Scientist: The target is a 2Fe-2S ferredoxin-type domain-containing protein from Planctomycetia: MKRVELQPVGTLMEVSTGTRLLDGLLSMKFELDTACGGKGLCATCHVRVHQGGDELTPRTPREERTLRLLDGADGSSRLACQCHVLGEGIVVELPEGVFVQSADALVQLIGHKADYDYLHPITGKTLIGKGKIITRTLMNLFVTLSEELRKLRDEG

The starting minibinder is: DDRKEALKMIKKVKKEVKKAKLPKKEKRKMKKTLKRMEKLAKKKYPKQFYNLFRYILNKMKEKIRKAAAA

All structures and binding effects here are computed predictions, not measurements.

What do the binder mutations Leu40Met, Phe49Tyr and Tyr55His do?

Colleague: Predicted affinity is far lower. Leu40 in helix 2 originally rests against target Pro8 and Val9. In helix 3, Phe49 nestles among target Pro8, Phe30, Leu94, Pro95 and Glu96, while Tyr55 covers target Met28 and Lys29. The binder shifts and loses these contacts, with Tyr49 only grazing target Ile122. A hydroxyl may suit that largely nonpolar pocket poorly.

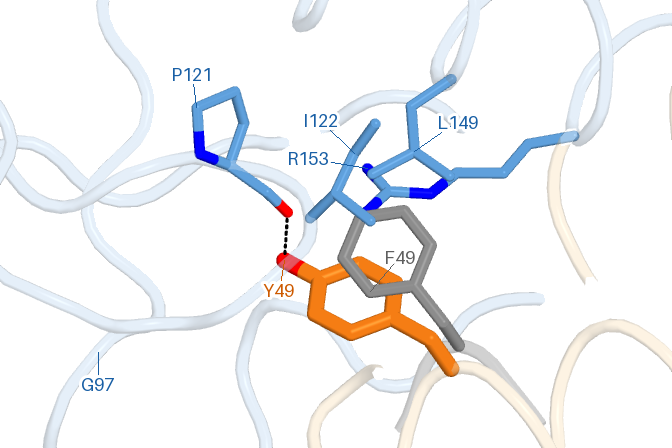
Phe49Tyr, with the old binder overlaid on the new pose, the old side chain gray, the new one orange, and target residues including Pro121 and Ile122 blue. Only one of the repeated predictions is pictured each time, with dashes for its possible hydrogen bonds; the description keeps to bonds found in a majority of the models.

Scientist: Back on the starting sequence, what about Tyr45Asn, Tyr55His and Ile56Asn?

Colleague: They are computed to be strongly unfavorable, and the binder cannot be placed reliably. Its loop residue Tyr45 normally lies against target Glu96, and Ile56 in helix 3 against target Thr11. Small, polar asparagines probably replace that packing poorly.

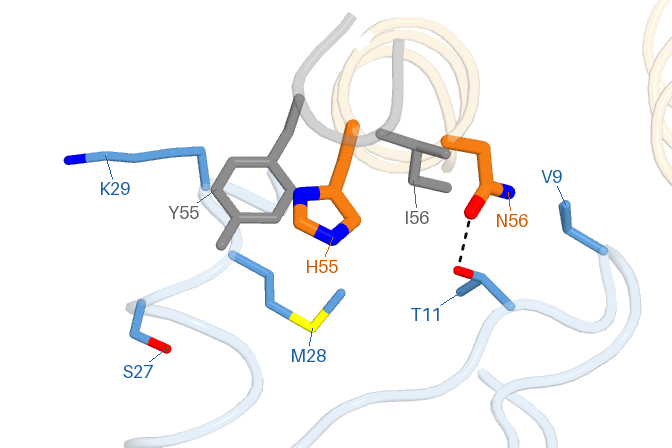
Tyr55His and Ile56Asn, with target Val9, Thr11, Met28 and Lys29.

Scientist: And Glu16Met, Lys19Arg and Arg54Lys?

Colleague: Predicted affinity is essentially unchanged, so the parent sequence stays. Binder positions 16 and 19 in helix 1 and 54 in helix 3 make no lasting target contact before or after.

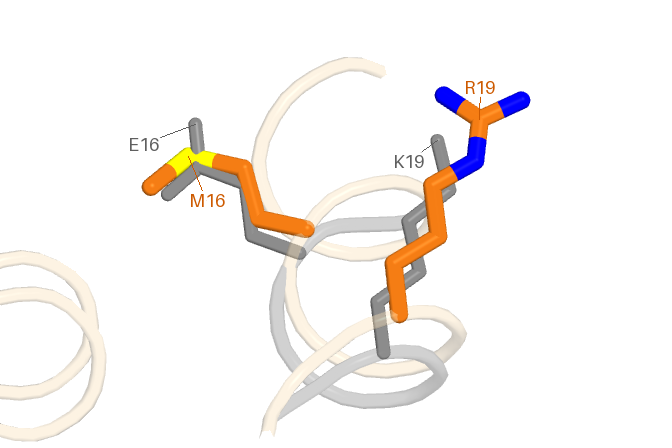
Glu16Met and Lys19Arg, with no target residue near enough to draw.

Scientist: How does Gln48Phe fare with Tyr55His?

Colleague: The pair is computed to be very unfavorable. In helix 3, Phe48 keeps the glutamine's contact with target Phe30 and adds target Leu32, while His55 retains the tyrosine's partners. But binder Leu52 loses Phe30, so the new ring may disturb its neighbor's fit.

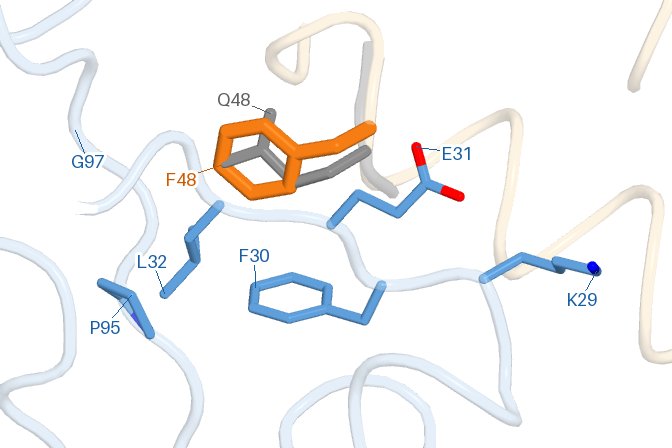
Gln48Phe, with target Phe30, Glu31 and Leu32.

Scientist: What comes of Lys44Tyr, Asn51Tyr and Tyr55Val?

Colleague: Much lower predicted affinity. In the loop, Tyr44 touches target Asp115 and Tyr116 but cannot form the lysine's salt bridge to Asp115. Binder positions 51 and 55 keep their partners, yet the pose moves and binder Phe53 leaves target Val9. Both losses may contribute.

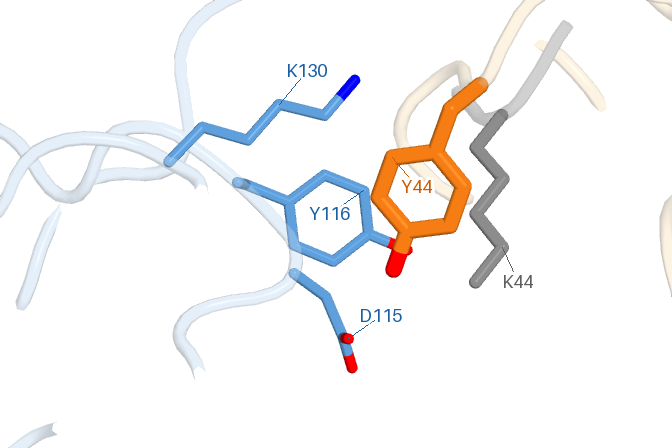
Lys44Tyr, with target Asp115, Tyr116 and Lys130.

Scientist: What about Arg36Ser, Tyr45Asn and Phe49Val?

Colleague: This round is computed to be highly unfavorable. The binder repositions, and Ser36 in helix 2 trades packing against target Val9 and Gly10 for hydrogen bonds to the Pro8 and Val9 backbone. Asn45 keeps the backbone hydrogen bond to target Tyr116 but loses Glu96. Val49 merely brushes target Phe30 and seems too small for the pocket.

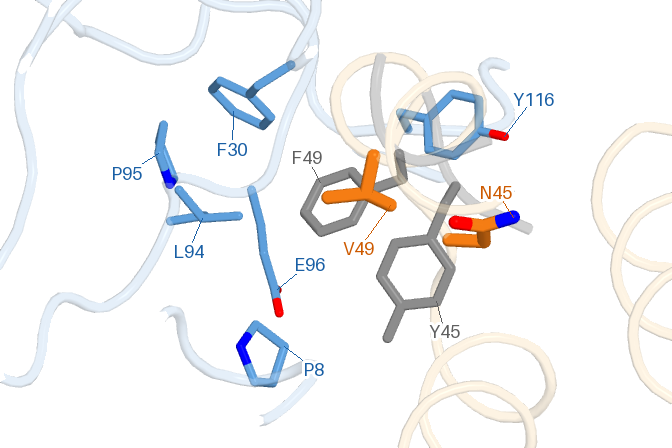
Phe49Val and Tyr45Asn, with target Phe30, Leu94, Glu96 and Tyr116.

Scientist: And Lys44Glu, Tyr45Phe and Tyr55Leu?

Colleague: Predicted affinity is sharply lower. Glu44 gives up the salt bridge to target Asp115, as expected of an acid, and touches Tyr116 instead. Phe45 loses target Glu96, while Leu55 retains its partners. Elsewhere, contacts with target Val9 and Val98 are lost, and new ones with Glu31 and Glu96 apparently cannot compensate.

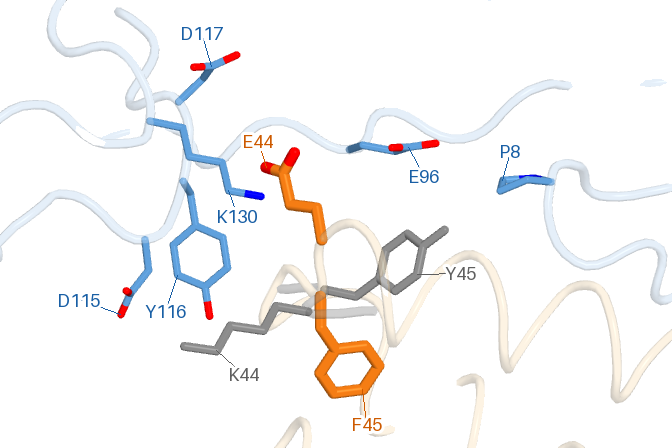
Lys44Glu and Tyr45Phe, with target Glu96, Asp115 and Tyr116.

Scientist: What happens with Gln48Lys and Tyr55His?

Colleague: They are computed to be very unfavorable, leaving no dependable binding arrangement. Gln48 normally leans on target Phe30, and a positive charge might sit poorly between that ring and target Lys29.

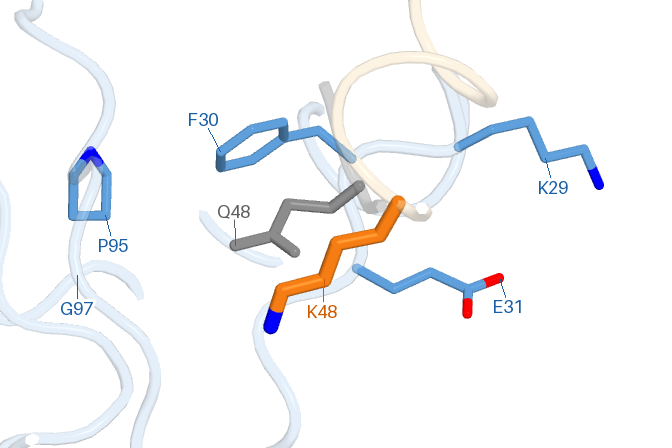
Gln48Lys overlaid on the parent's pose, with target Lys29, Phe30 and Glu31.

Scientist: How about Tyr45Asp with Tyr55Phe?

Colleague: Predicted affinity is far lower, and the binder's placement is uncertain. Asp45 could repel target Glu96, which the tyrosine touches. Phe55 only removes a hydroxyl beside target Met28 and Lys29, but the two effects cannot be separated.

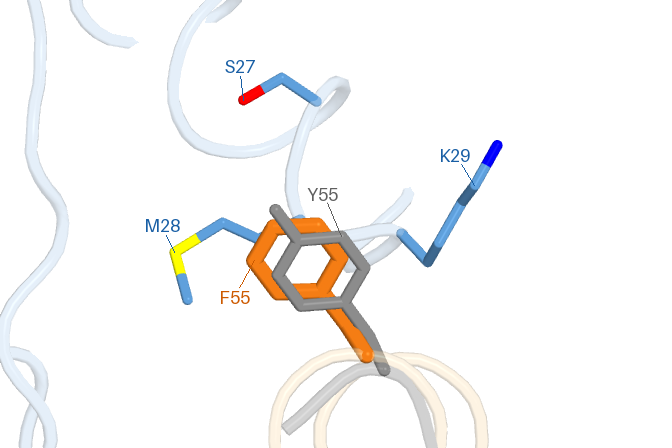
Tyr55Phe overlaid on the parent's pose, with target Ser27, Met28 and Lys29.

Scientist: And Lys44Glu, Phe49Met and Leu52Ala?

Colleague: The combination is computed to be strongly unfavorable, with no trustworthy pose. It reverses the charge facing target Asp115, removes the pocket's aromatic ring, and shortens the helix 3 leucine that covers target Met28 and Phe30. Any of these could matter.

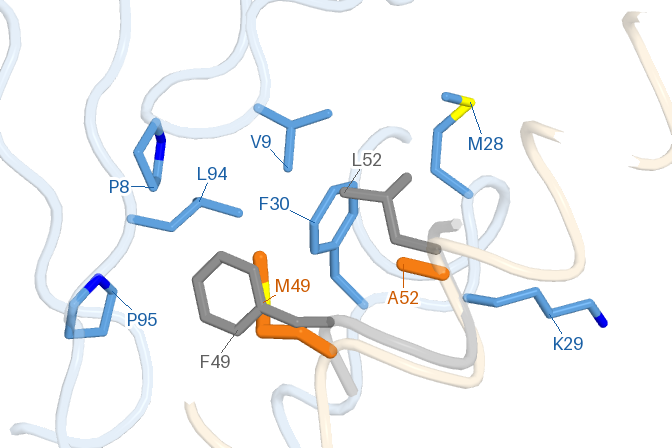
Phe49Met and Leu52Ala, with target Pro8, Met28, Phe30 and Leu94.

Scientist: What do Tyr45Phe, Phe49Leu and Phe53His give?

Colleague: Much lower predicted affinity, and no settled placement. Leucine may fill the pocket by target Phe30 less fully, and His53 in helix 3 offers a more polar ring to the target's hydrophobic Val9.

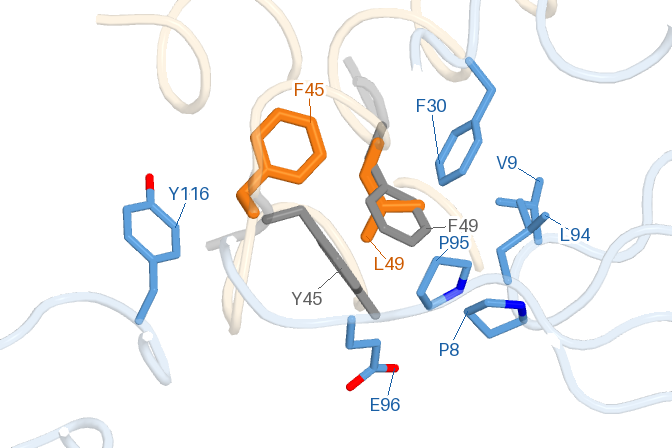
Phe49Leu and Tyr45Phe, with target Phe30, Leu94, Glu96 and Tyr116.

Scientist: What about Arg36Trp, Gln48Met and Phe49Leu?

Colleague: Predicted affinity is again far lower. The original residues span target Val9, Gly10 and the Phe30 pocket, but the variant cannot be positioned with confidence. Shape probably matters here beyond hydrophobicity alone.

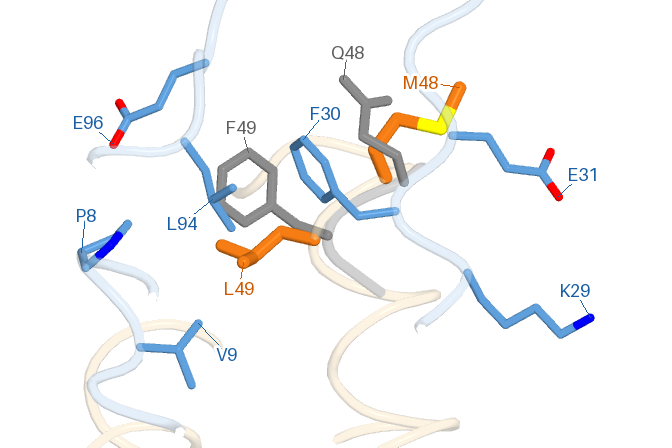
Phe49Leu and Gln48Met overlaid on the parent's pose, with target Pro8, Phe30 and Leu94.

Scientist: How do Asn51Glu and Leu52Met fare?

Colleague: They are computed to be highly unfavorable. In helix 3, Glu51 loses the asparagine's contact with target Lys29 and approaches target Glu31, suggesting repulsion. Met52 keeps target Phe30 but exchanges Met28 for Val9 and Leu94.

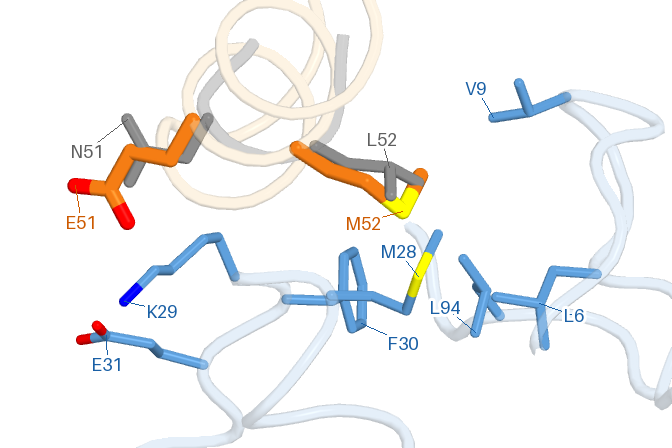
Leu52Met and Asn51Glu, with target Met28, Lys29, Phe30 and Glu31.

Scientist: And the binder's Lys29Tyr, Thr33Val and Tyr55His?

Colleague: Predicted affinity is higher, and all three enter the parent sequence. Two helix 2 positions that lacked stable contacts now engage. Tyr29 hydrogen-bonds to target Thr11 and the Leu12 backbone and lies against Leu12, while Val33 meets Thr11 with its nonpolar side chain. His55 still covers target Met28 and Lys29. Since Tyr55His also appears in several unfavorable rounds, the new helix 2 contacts are the likelier cause, though no mutation is isolated.

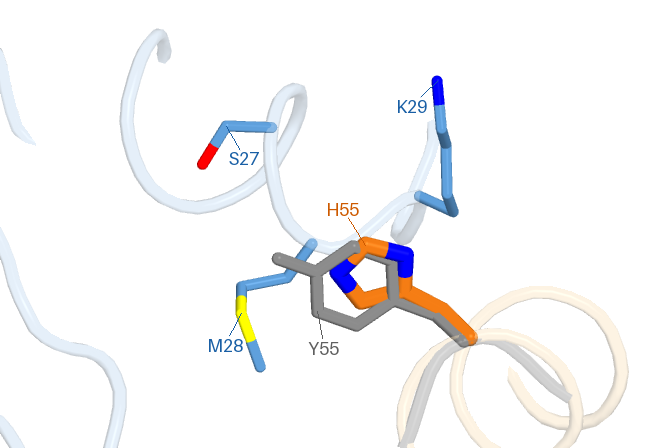
Tyr55His, with target Ser27, Met28 and Lys29.

Scientist: On that parent sequence, what do Lys32Arg and Ala41Leu do?

Colleague: They are computed to be favorable, and both are kept. Neither helix 2 position steadily touches the target before or after, so direct contacts don't explain it. Elsewhere, binder Lys43 gains a salt bridge to target Glu96, though near the like-charged target Lys130, and binder Ile56 reaches target Val9. Binder Lys44 loses its packing against target Asp115 but keeps the salt bridge. The mutations may subtly adjust the helix and loop.

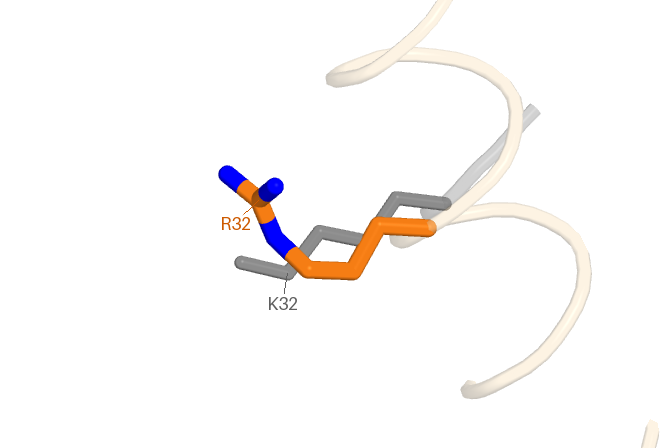
Lys32Arg, with no target residue near enough to draw.

Scientist: What about Gln48Trp and Leu52Met?

Colleague: Predicted affinity is much lower. Trp48 adds target Val98 to its Phe30 contact, while Met52 again leaves target Met28 and reaches Leu94. Binder Asn51 loses target Lys29, and binder Ile56 loses target Val9. The new shapes may unsettle helix 3.

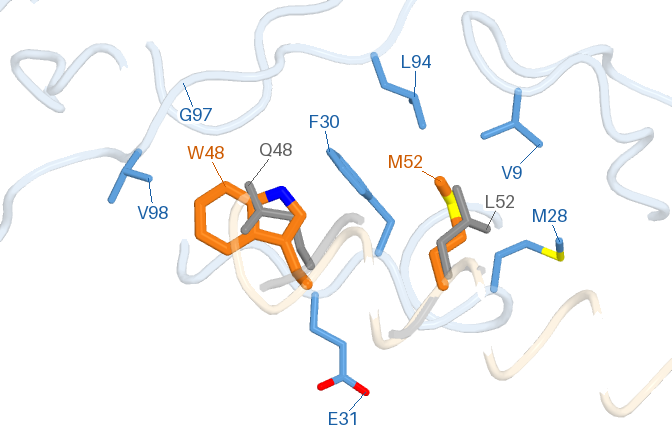
Gln48Trp and Leu52Met, with target Met28, Phe30, Leu94 and Val98.

Scientist: And Lys43Asn with His55Trp?

Colleague: That pair is computed to be strongly unfavorable. Trp55 keeps its partners and adds a hydrogen bond to the target Ser27 backbone, but neutral Asn43 loses the salt bridge to target Glu96. The binder loop also loses its salt bridge to target Asp115 and hydrogen bond to Tyr116. Those losses seem to outweigh the gains, which include binder Tyr45 touching target Pro8 and hydrogen-bonding to Glu96.

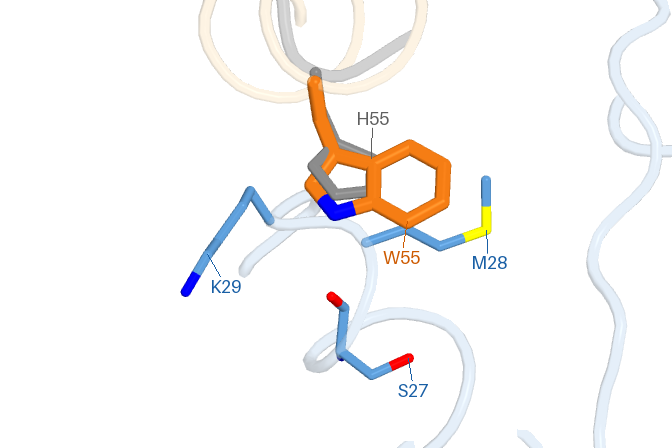
His55Trp, with target Ser27, Met28 and Lys29.

Scientist: Which design comes out best overall?

Colleague: The predictions favor the one carrying Lys29Tyr, Lys32Arg, Thr33Val, Ala41Leu and Tyr55His, whose interface is modelled with confidence: DDRKEALKMIKKVKKEVKKAKLPKKEKRYMKRVLKRMEKLLKKKYPKQFYNLFRHILNKMKEKIRKAAAA

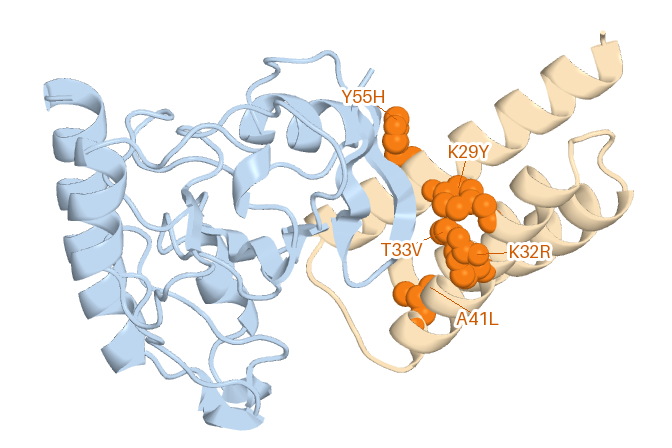
The final complex, with the target pale blue, the binder pale orange and side chains changed from the start as orange spheres.

Scientist: So what does this target want from a binder?

Colleague: The predictions favor a hydrophobic center, with binder Phe49 against target Phe30, Leu94 and Pro95, binder Leu52 across target Met28 and Phe30, and binder Leu40, Phe53 and Ile56 around target Val9. In the binder loop, they favor lysines at 43 and 44 facing target Glu96 and Asp115, with Tyr45 alongside. Tyrosine at binder position 29 and valine at 33 extend the interface to the target's Thr11 and Leu12 strand, and position 55 accommodates tyrosine or histidine.

They disfavor variants that replace binder Phe49 or Leu52, put acids at 44, 45 or 51 near the target's acids, or swap Gln48 for a large ring. These mutations all come in combinations, so each preference remains an inference.